# Side chains at the interface of a minibinder and a DUF4440 protein

The target is a DUF4440 domain-containing protein from Trichococcus ilyis, and the sequence shown may be just one domain of it.

Target sequence: MILQVYRKYHEYMVEKNTLALSVLLDDAFELVHMTGYAQTKNEWLDQIDAEAMRYYSSAEKDVTVSGRNDTATITGRNLVDARINGYRNTWRLQLEMEFLKRNGIWTIIYATASAY

Starting minibinder, 92 residues: MEKLSEEEYEKRFKVIFRTKLSEDTYLNVIIDKETGEIGFAVEYVKNGEVSLIPVFPLDQKDEAYEYLKERNFDPLHFVFLVMAVEKWLRER

Computed backbone of the complex, before any changes:
Amino acid sequence: MILQVYRKYHEYMVEKNTLALSVLLDDAFELVHMTGYAQTKNEWLDQIDAEAMRYYSSAEKDVTVSGRNDTATITGRNLVDARINGYRNTWRLQLEMEFLKRNGIWTIIYATASAY
Amino acid sequence: MEKLSEEEYEKRFKVIFRTKLSEDTYLNVIIDKETGEIGFAVEYVKNGEVSLIPVFPLDQKDEAYEYLKERNFDPLHFVFLVMAVEKWLRER
Repeated sequence: MILQVYRKYHEYMVEKNTLALSVLLDDAFELVHMTGYAQTKNEWLDQIDAEAMRYYSSAEKDVTVSGRNDTATITGRNLVDARINGYRNTWRLQLEMEFLKRNGIWTIIYATASAY
Repeated sequence: MEKLSEEEYEKRFKVIFRTKLSEDTYLNVIIDKETGEIGFAVEYVKNGEVSLIPVFPLDQKDEAYEYLKERNFDPLHFVFLVMAVEKWLRER
């Protein structure tokens, strides 16, 4: 179940489907980069809409799932072809995502991004 | 790109943000004390070595990007740092 949410996150990100992304993300979601710079849910979605972050593909390389009952963590490593702030590269992106299940629905409550 | 001794660097620039690229290398956001201009520096910290410090004004960010990429530092780290700096400048 949460692996599907992780894969949808990448799919919607590539499609620029920010409405669908918004459904996967908790309202208080933050994406924290390894520099300590944090983006709120709305900031990140706005940057996708504005194409300041434009994702072209995401290839899954390694995914580790852990969790209990209503909480879970995914550490995922993907090769992400993206143009970020004008720089196009294939990025070795590691995301550590935390999930919370409420009323049978898993949402992403925060993520940290780093390079692997 | 300008390469400075540690003494010249500390005299001219104030470090306002410091991040670690590797065990012996830092990427700094700096302010020129005279002009107020924002830039980046790559600071090498190795035992017993005196290293020049490359400095890149913000308008040389593409040169800084290539410098880091050529030396196999994580360019994603730098790109997000640039985004943070540029947002800060737009909003002040």

The site lies mostly on strands. The target offers aromatic rings at H33, Y37, Y87 and W91, greasy side chains at M53 and I84, and polar groups at T35, E43 and N85. The binder's third helix covers most of this surface, while its second helix reaches target Y87 and W91.

All structures and binding effects described here come from computation, not from experiment. Each candidate makes replacements in the template, the best design up to that point, and is compared with it. Residues belong to the binder unless marked as the target's.

## Candidate 1

F80K+E86K is predicted to destabilize the complex severely. In the template's third helix, F80 rests against target H33 and I84, and E86 hydrogen-bonds to target N85. The candidate has no reliable modelled arrangement. Lysine may be hard to bury at 80, and at 86 it cannot accept a hydrogen bond as glutamate can. The template is unchanged.

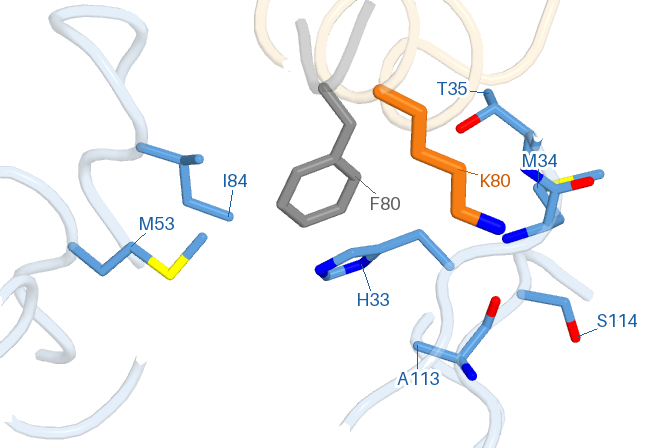
F80K, overlaid on the template's pose near target H33, T35 and I84, with the old side chain gray, the new one orange and target residues blue. These views use one predicted model apiece and draw its polar contacts as dashes; the discussion ignores those that don't recur across predictions.

## Candidate 2

T19A+F80Y is predicted to be tolerated, with essentially no change. Position 19, in the second strand, makes no regular contact with either side chain. Y80 keeps the ring's contacts with target H33 and I84 and also reaches target T35. There seems to be room for a hydroxyl but no evident reward, and neither replacement is retained.

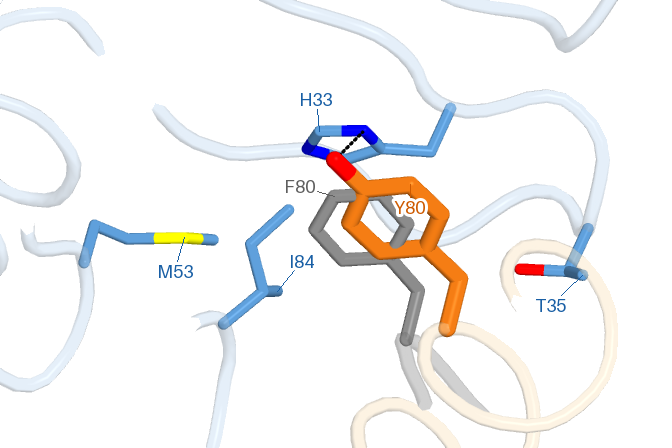
F80Y among target H33, T35, M53 and I84.

## Candidate 3

F17M+M83R is predicted to be highly damaging. F17, in the second strand, only grazes target T35, whereas M83 lies against target M53 and N85. No dependable pose emerges. A charged arginine beside the target's methionine is the likelier cause, though the pair cannot be separated. The template stays.

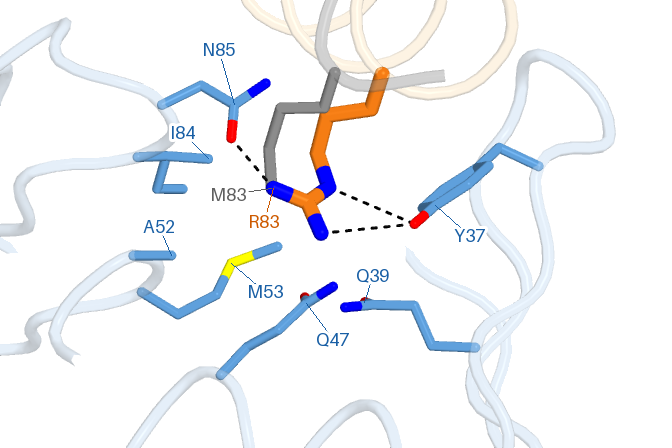
M83R with target Y37, M53, I84 and N85.

## Candidate 4

F73L+H77S is predicted to stabilize the complex. Loop position 73 has no consistent target contact before or after. H77, in the third helix, leans on target M34 and T35, while the smaller S77 just brushes target H33 and T35. Losing contact does not itself explain a gain, although less bulk may let the helix settle better. This candidate becomes the template, carrying both replacements.

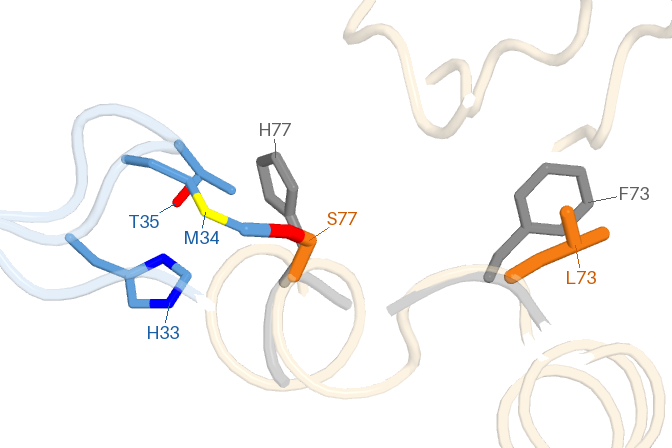
H77S and F73L, shown with target H33, M34 and T35.

## Candidate 5

For K61I+Y65Q+E86S, the prediction is strong destabilization. In the second helix, K61 skims target Y87, and Y65 sits against target Y87 and W91. Glutamine lacks that aromatic face, and serine at 86 may be too short to reach target N85. These remain inferences, since the candidate cannot be placed with confidence. It is set aside.

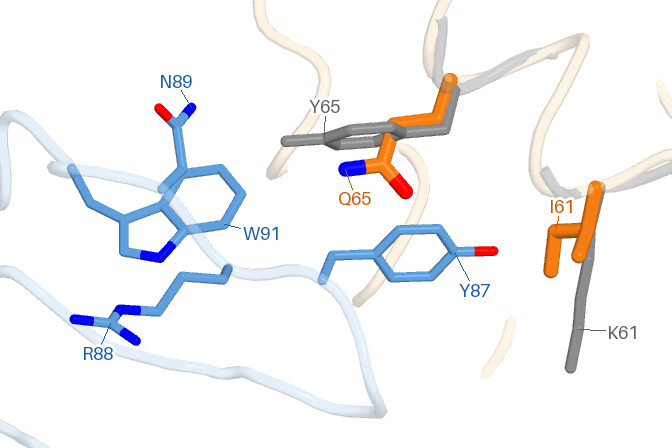
Y65Q and K61I overlaid on the template's pose, with target Y87, N89 and W91.

## Candidate 6

Y65K+M83L is predicted to do major damage. The modelled docking is uncertain, so only the old contacts guide us. Lysine removes the ring facing target Y87 and W91. Leucine preserves hydrophobicity at 83, but its branched shape may fit less well than flexible methionine among target Y37, M53 and N85. Neither replacement goes forward.

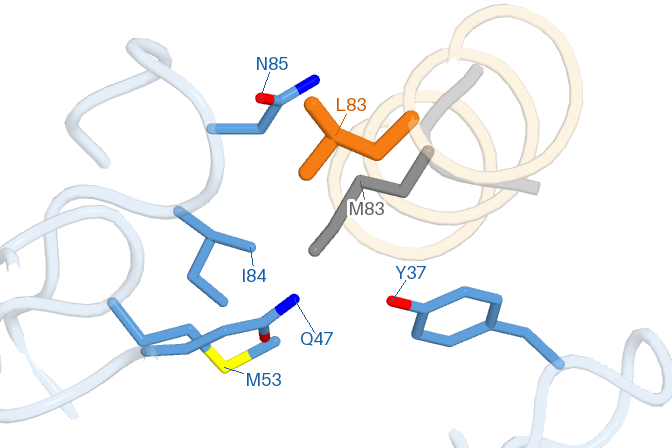
M83L overlaid on the template's pose, near target Y37, M53 and N85.

## Candidate 7

F80H+E86K is predicted to destabilize the complex greatly. In this template F80 touches target H33, Y37, M53 and I84. Of these, H80 keeps only target H33, to which it adds a hydrogen bond. K86 loses the hydrogen bond to target N85 and hardly reaches it, while K87 gains contact with target Y37. A new hydrogen bond thus need not offset losses elsewhere. The template stands.

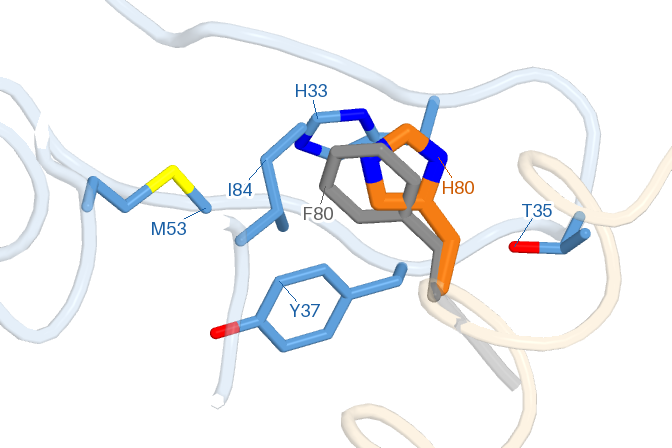
F80H with target H33, Y37, M53 and I84.

## Candidate 8

P75Y+E86Y is predicted to be very damaging. P75, at the start of the third helix, has only slight contact with target W91. Y75 lies against that ring and hydrogen-bonds to target N89, but Y86 has no lasting contact at all. The lost bond to target N85 is a plausible cost, although bulk at 75 could also contribute. The pair is dropped.

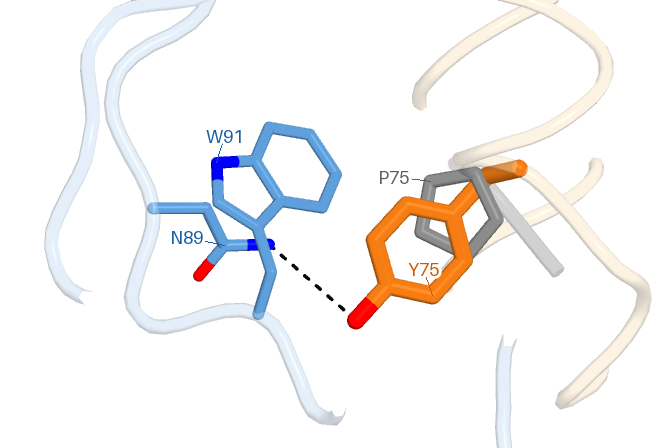
P75Y beside target N89 and W91.

## Candidate 9

Severe destabilization is predicted for Y65D+P75E+L76I, and no trustworthy pose is found. In the template, Y65, L76 and, marginally, P75 all meet target W91, with L76 also touching target A115. Carboxylates are probably poor neighbours for this broad aromatic surface, and isoleucine alters the shape at 76. The template is kept.

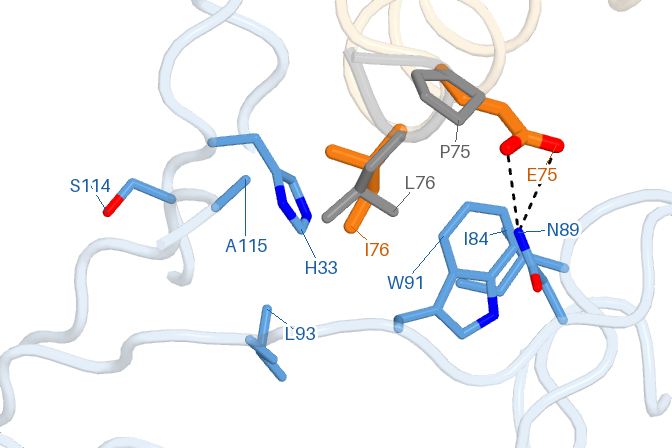
L76I and P75E, with target N89, W91 and A115.

## Candidate 10

K61V+Y65I+V79I is predicted to be strongly damaging. V61 makes fuller contact with target Y87, and I79, in the third helix, adds target W91 to the valine's contacts with target I84 and Y87. However, I65 keeps target Y87 but loses target W91, and L76 loses target A115. Extra hydrophobic contact is not enough here, perhaps because the new shapes shift the helices. Nothing is carried forward.

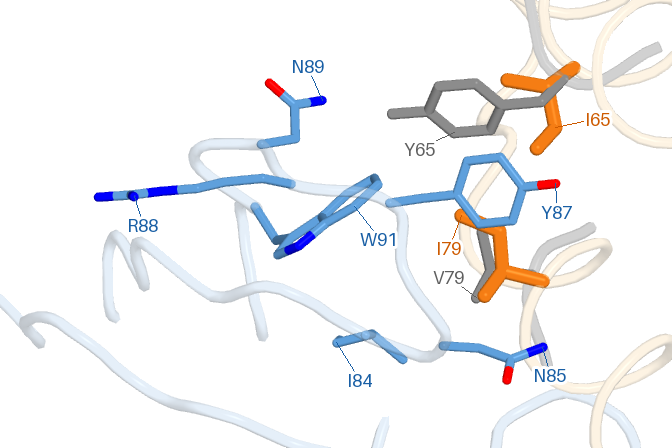
V79I and Y65I near target I84, Y87 and W91.

## Candidate 11

D74E+L76R is predicted to destabilize the complex by a wide margin. Loop position 74 loses its faint contact with target A115. R76 stays against target W91 and hydrogen-bonds to the backbone of target T90, but leaves target A115. Elsewhere F80 gains target T35 and K87 gains target Y37, while the bond from E86 to target N85 disappears. Changes at both ends suggest that the helix has moved. The template remains.

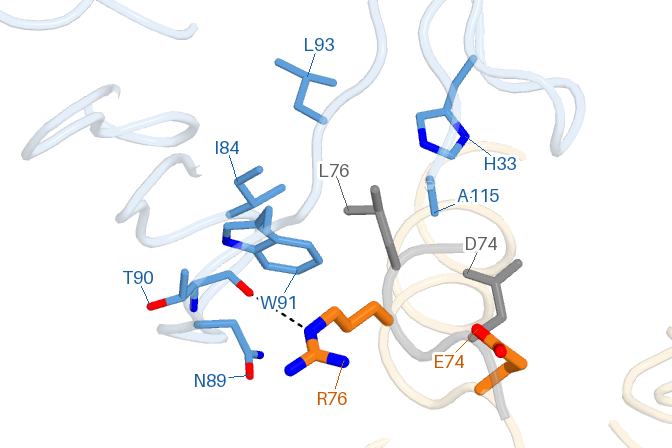
L76R and D74E, with target T90, W91 and A115.

## Candidate 12

With L76I+E86R+K87P, heavy damage is predicted, and the binder's placement is unresolved. Isoleucine reshapes the side chain facing target W91 and A115, and arginine reverses the charge beside target N85. Proline removes the salt bridge from K87 to target E43 and, lacking a backbone NH, may disrupt the third helix. Any of these could be responsible, and none is adopted.

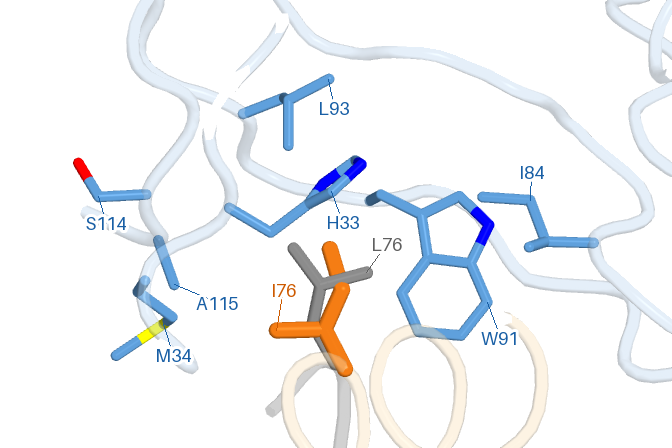
L76I among target H33, W91, S114 and A115.

## Candidate 13

D62V+F80T is predicted to be markedly destabilizing. D62, in the second helix, hydrogen-bonds to target Y87, which valine can only graze. T80 keeps target H33 and hydrogen-bonds to target T35, but gives up target Y37, M53 and I84. The missing bond at 62 may matter, as may a polar, beta-branched residue within the third helix. The template does not change.

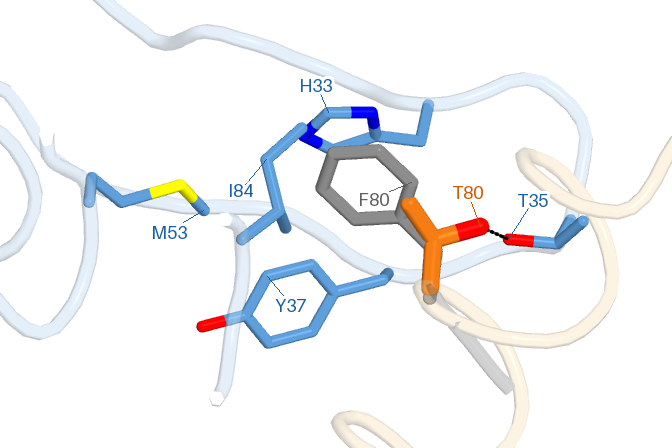
F80T with target H33, T35, Y37, M53 and I84.

## Candidate 14

P75L+F80A is predicted to be advantageous. L75 rests on target W91, which proline only skimmed, while A80 retains just target H33. L76 gains target H33 and S114, F17 now presses on target T35, and Y65 loses target W91.

The ring at 80 is therefore dispensable in this setting, so its absence alone is unlikely to explain the outcomes with lysine, histidine and threonine. A small, helix-favoring alanine may let the helix sit closer, but leucine could equally supply the gain. Both enter the new template.

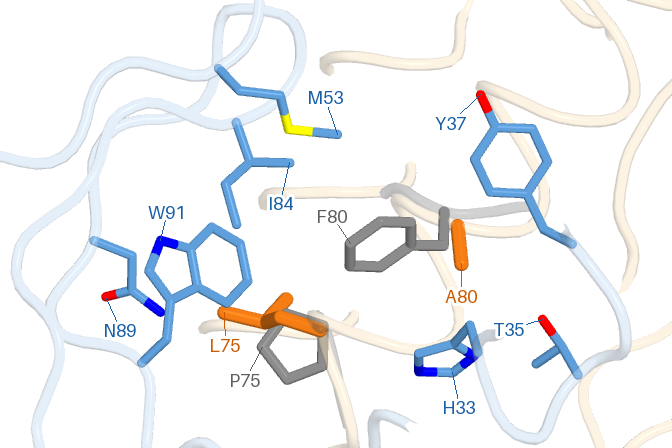
F80A and P75L, with target H33, I84 and W91.

## Candidate 15

V50T+D59S is predicted to be neutral. Both positions lie in loops and have no persistent target contact before or after, which probably explains why they make so little difference. The template is retained without them.

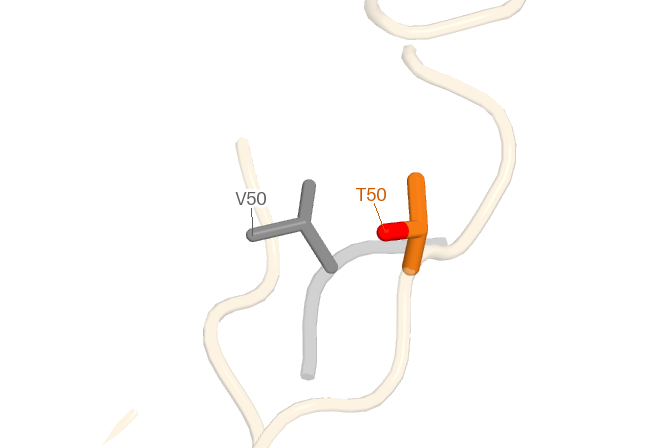
V50T, with no target residue near enough to be drawn.

## Candidate 16

D74F+L76V is predicted to destabilize the complex sharply, leaving no credible pose. L76 in this template is surrounded by target H33, W91, S114 and A115, and the shorter, beta-branched valine may fill that space poorly. Phenylalanine also adds bulk to the loop where D74 brushes target A115. Both replacements are discarded.

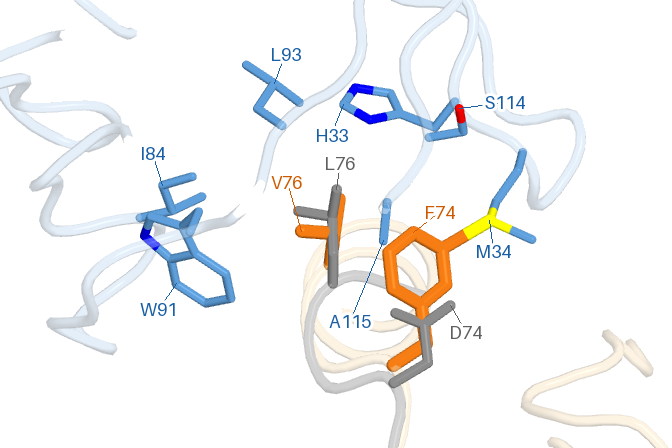
L76V and D74F, with target H33, W91, S114 and A115.

## Candidate 17

I16L+F17S+L81E is predicted to stabilize the complex. In the second strand, position 16 remains without regular target contact, and S17 gives up the phenylalanine's contact with target T35. In the third helix, E81 lies against target T35 just as leucine did. Polar side chains may suit this edge of the site, but the contacts do not account for the gain. All three replacements are kept.

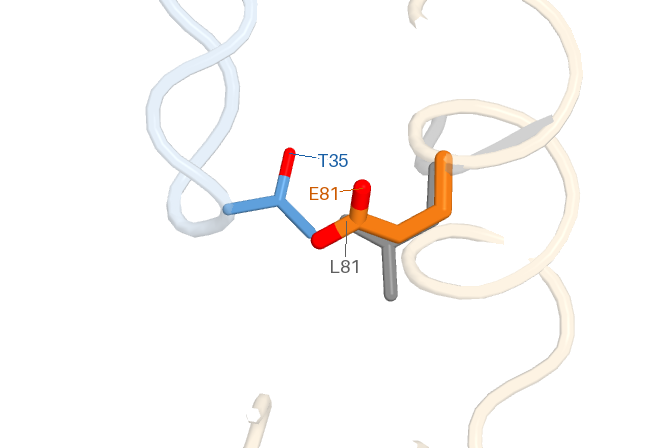
L81E next to target T35.

## What the target wants from a binder

Candidate 17 is the best design overall. It carries I16L+F17S+F73L+P75L+H77S+F80A+L81E and is predicted to form a far more stable complex than the starting design, with a confidently modelled interface.

Final minibinder: MEKLSEEEYEKRFKVLSRTKLSEDTYLNVIIDKETGEIGFAVEYVKNGEVSLIPVFPLDQKDEAYEYLKERNLDLLSFVAEVMAVEKWLRER

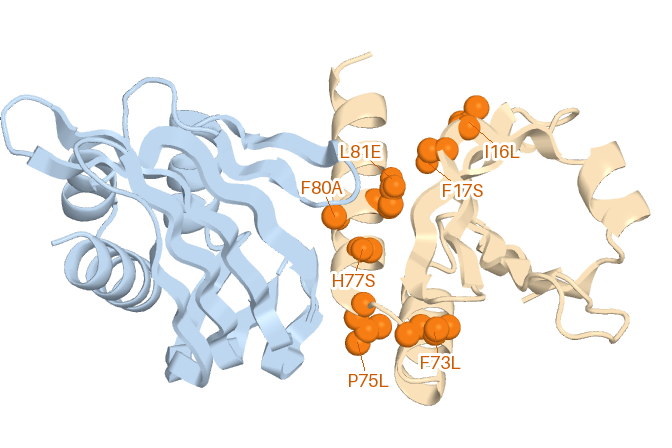
The final complex, with the target pale blue, the binder pale orange and side chains that differ from the start as orange spheres.

The predictions favor a hydrophobic face on the third helix: L76 against target W91, S114 and A115, V79 against target I84, Y87 and W91, M83 against target Y37, M53, I84 and N85, and A84 against target Y37. The second helix adds the ring of Y65 at target Y87. Around this core they favor acidic hydrogen-bond partners, D62 for target Y87 and E86 for target N85, and the positive K87 for target E43.

Near target H33 and T35, they favor designs with small side chains at 77 and 80 and accept polar ones at 17 and 81. Leucine at 75 accompanies a gain, although its contact with target W91 is not a steady feature of the final model.

The predictions argue against replacing Y65, L76, M83 or E86, even with similar residues, against removing the polar links at 62 and 87, and against adding charge to the hydrophobic face. Because every candidate combines replacements, these preferences are inferred from patterns, and none is established for one position alone.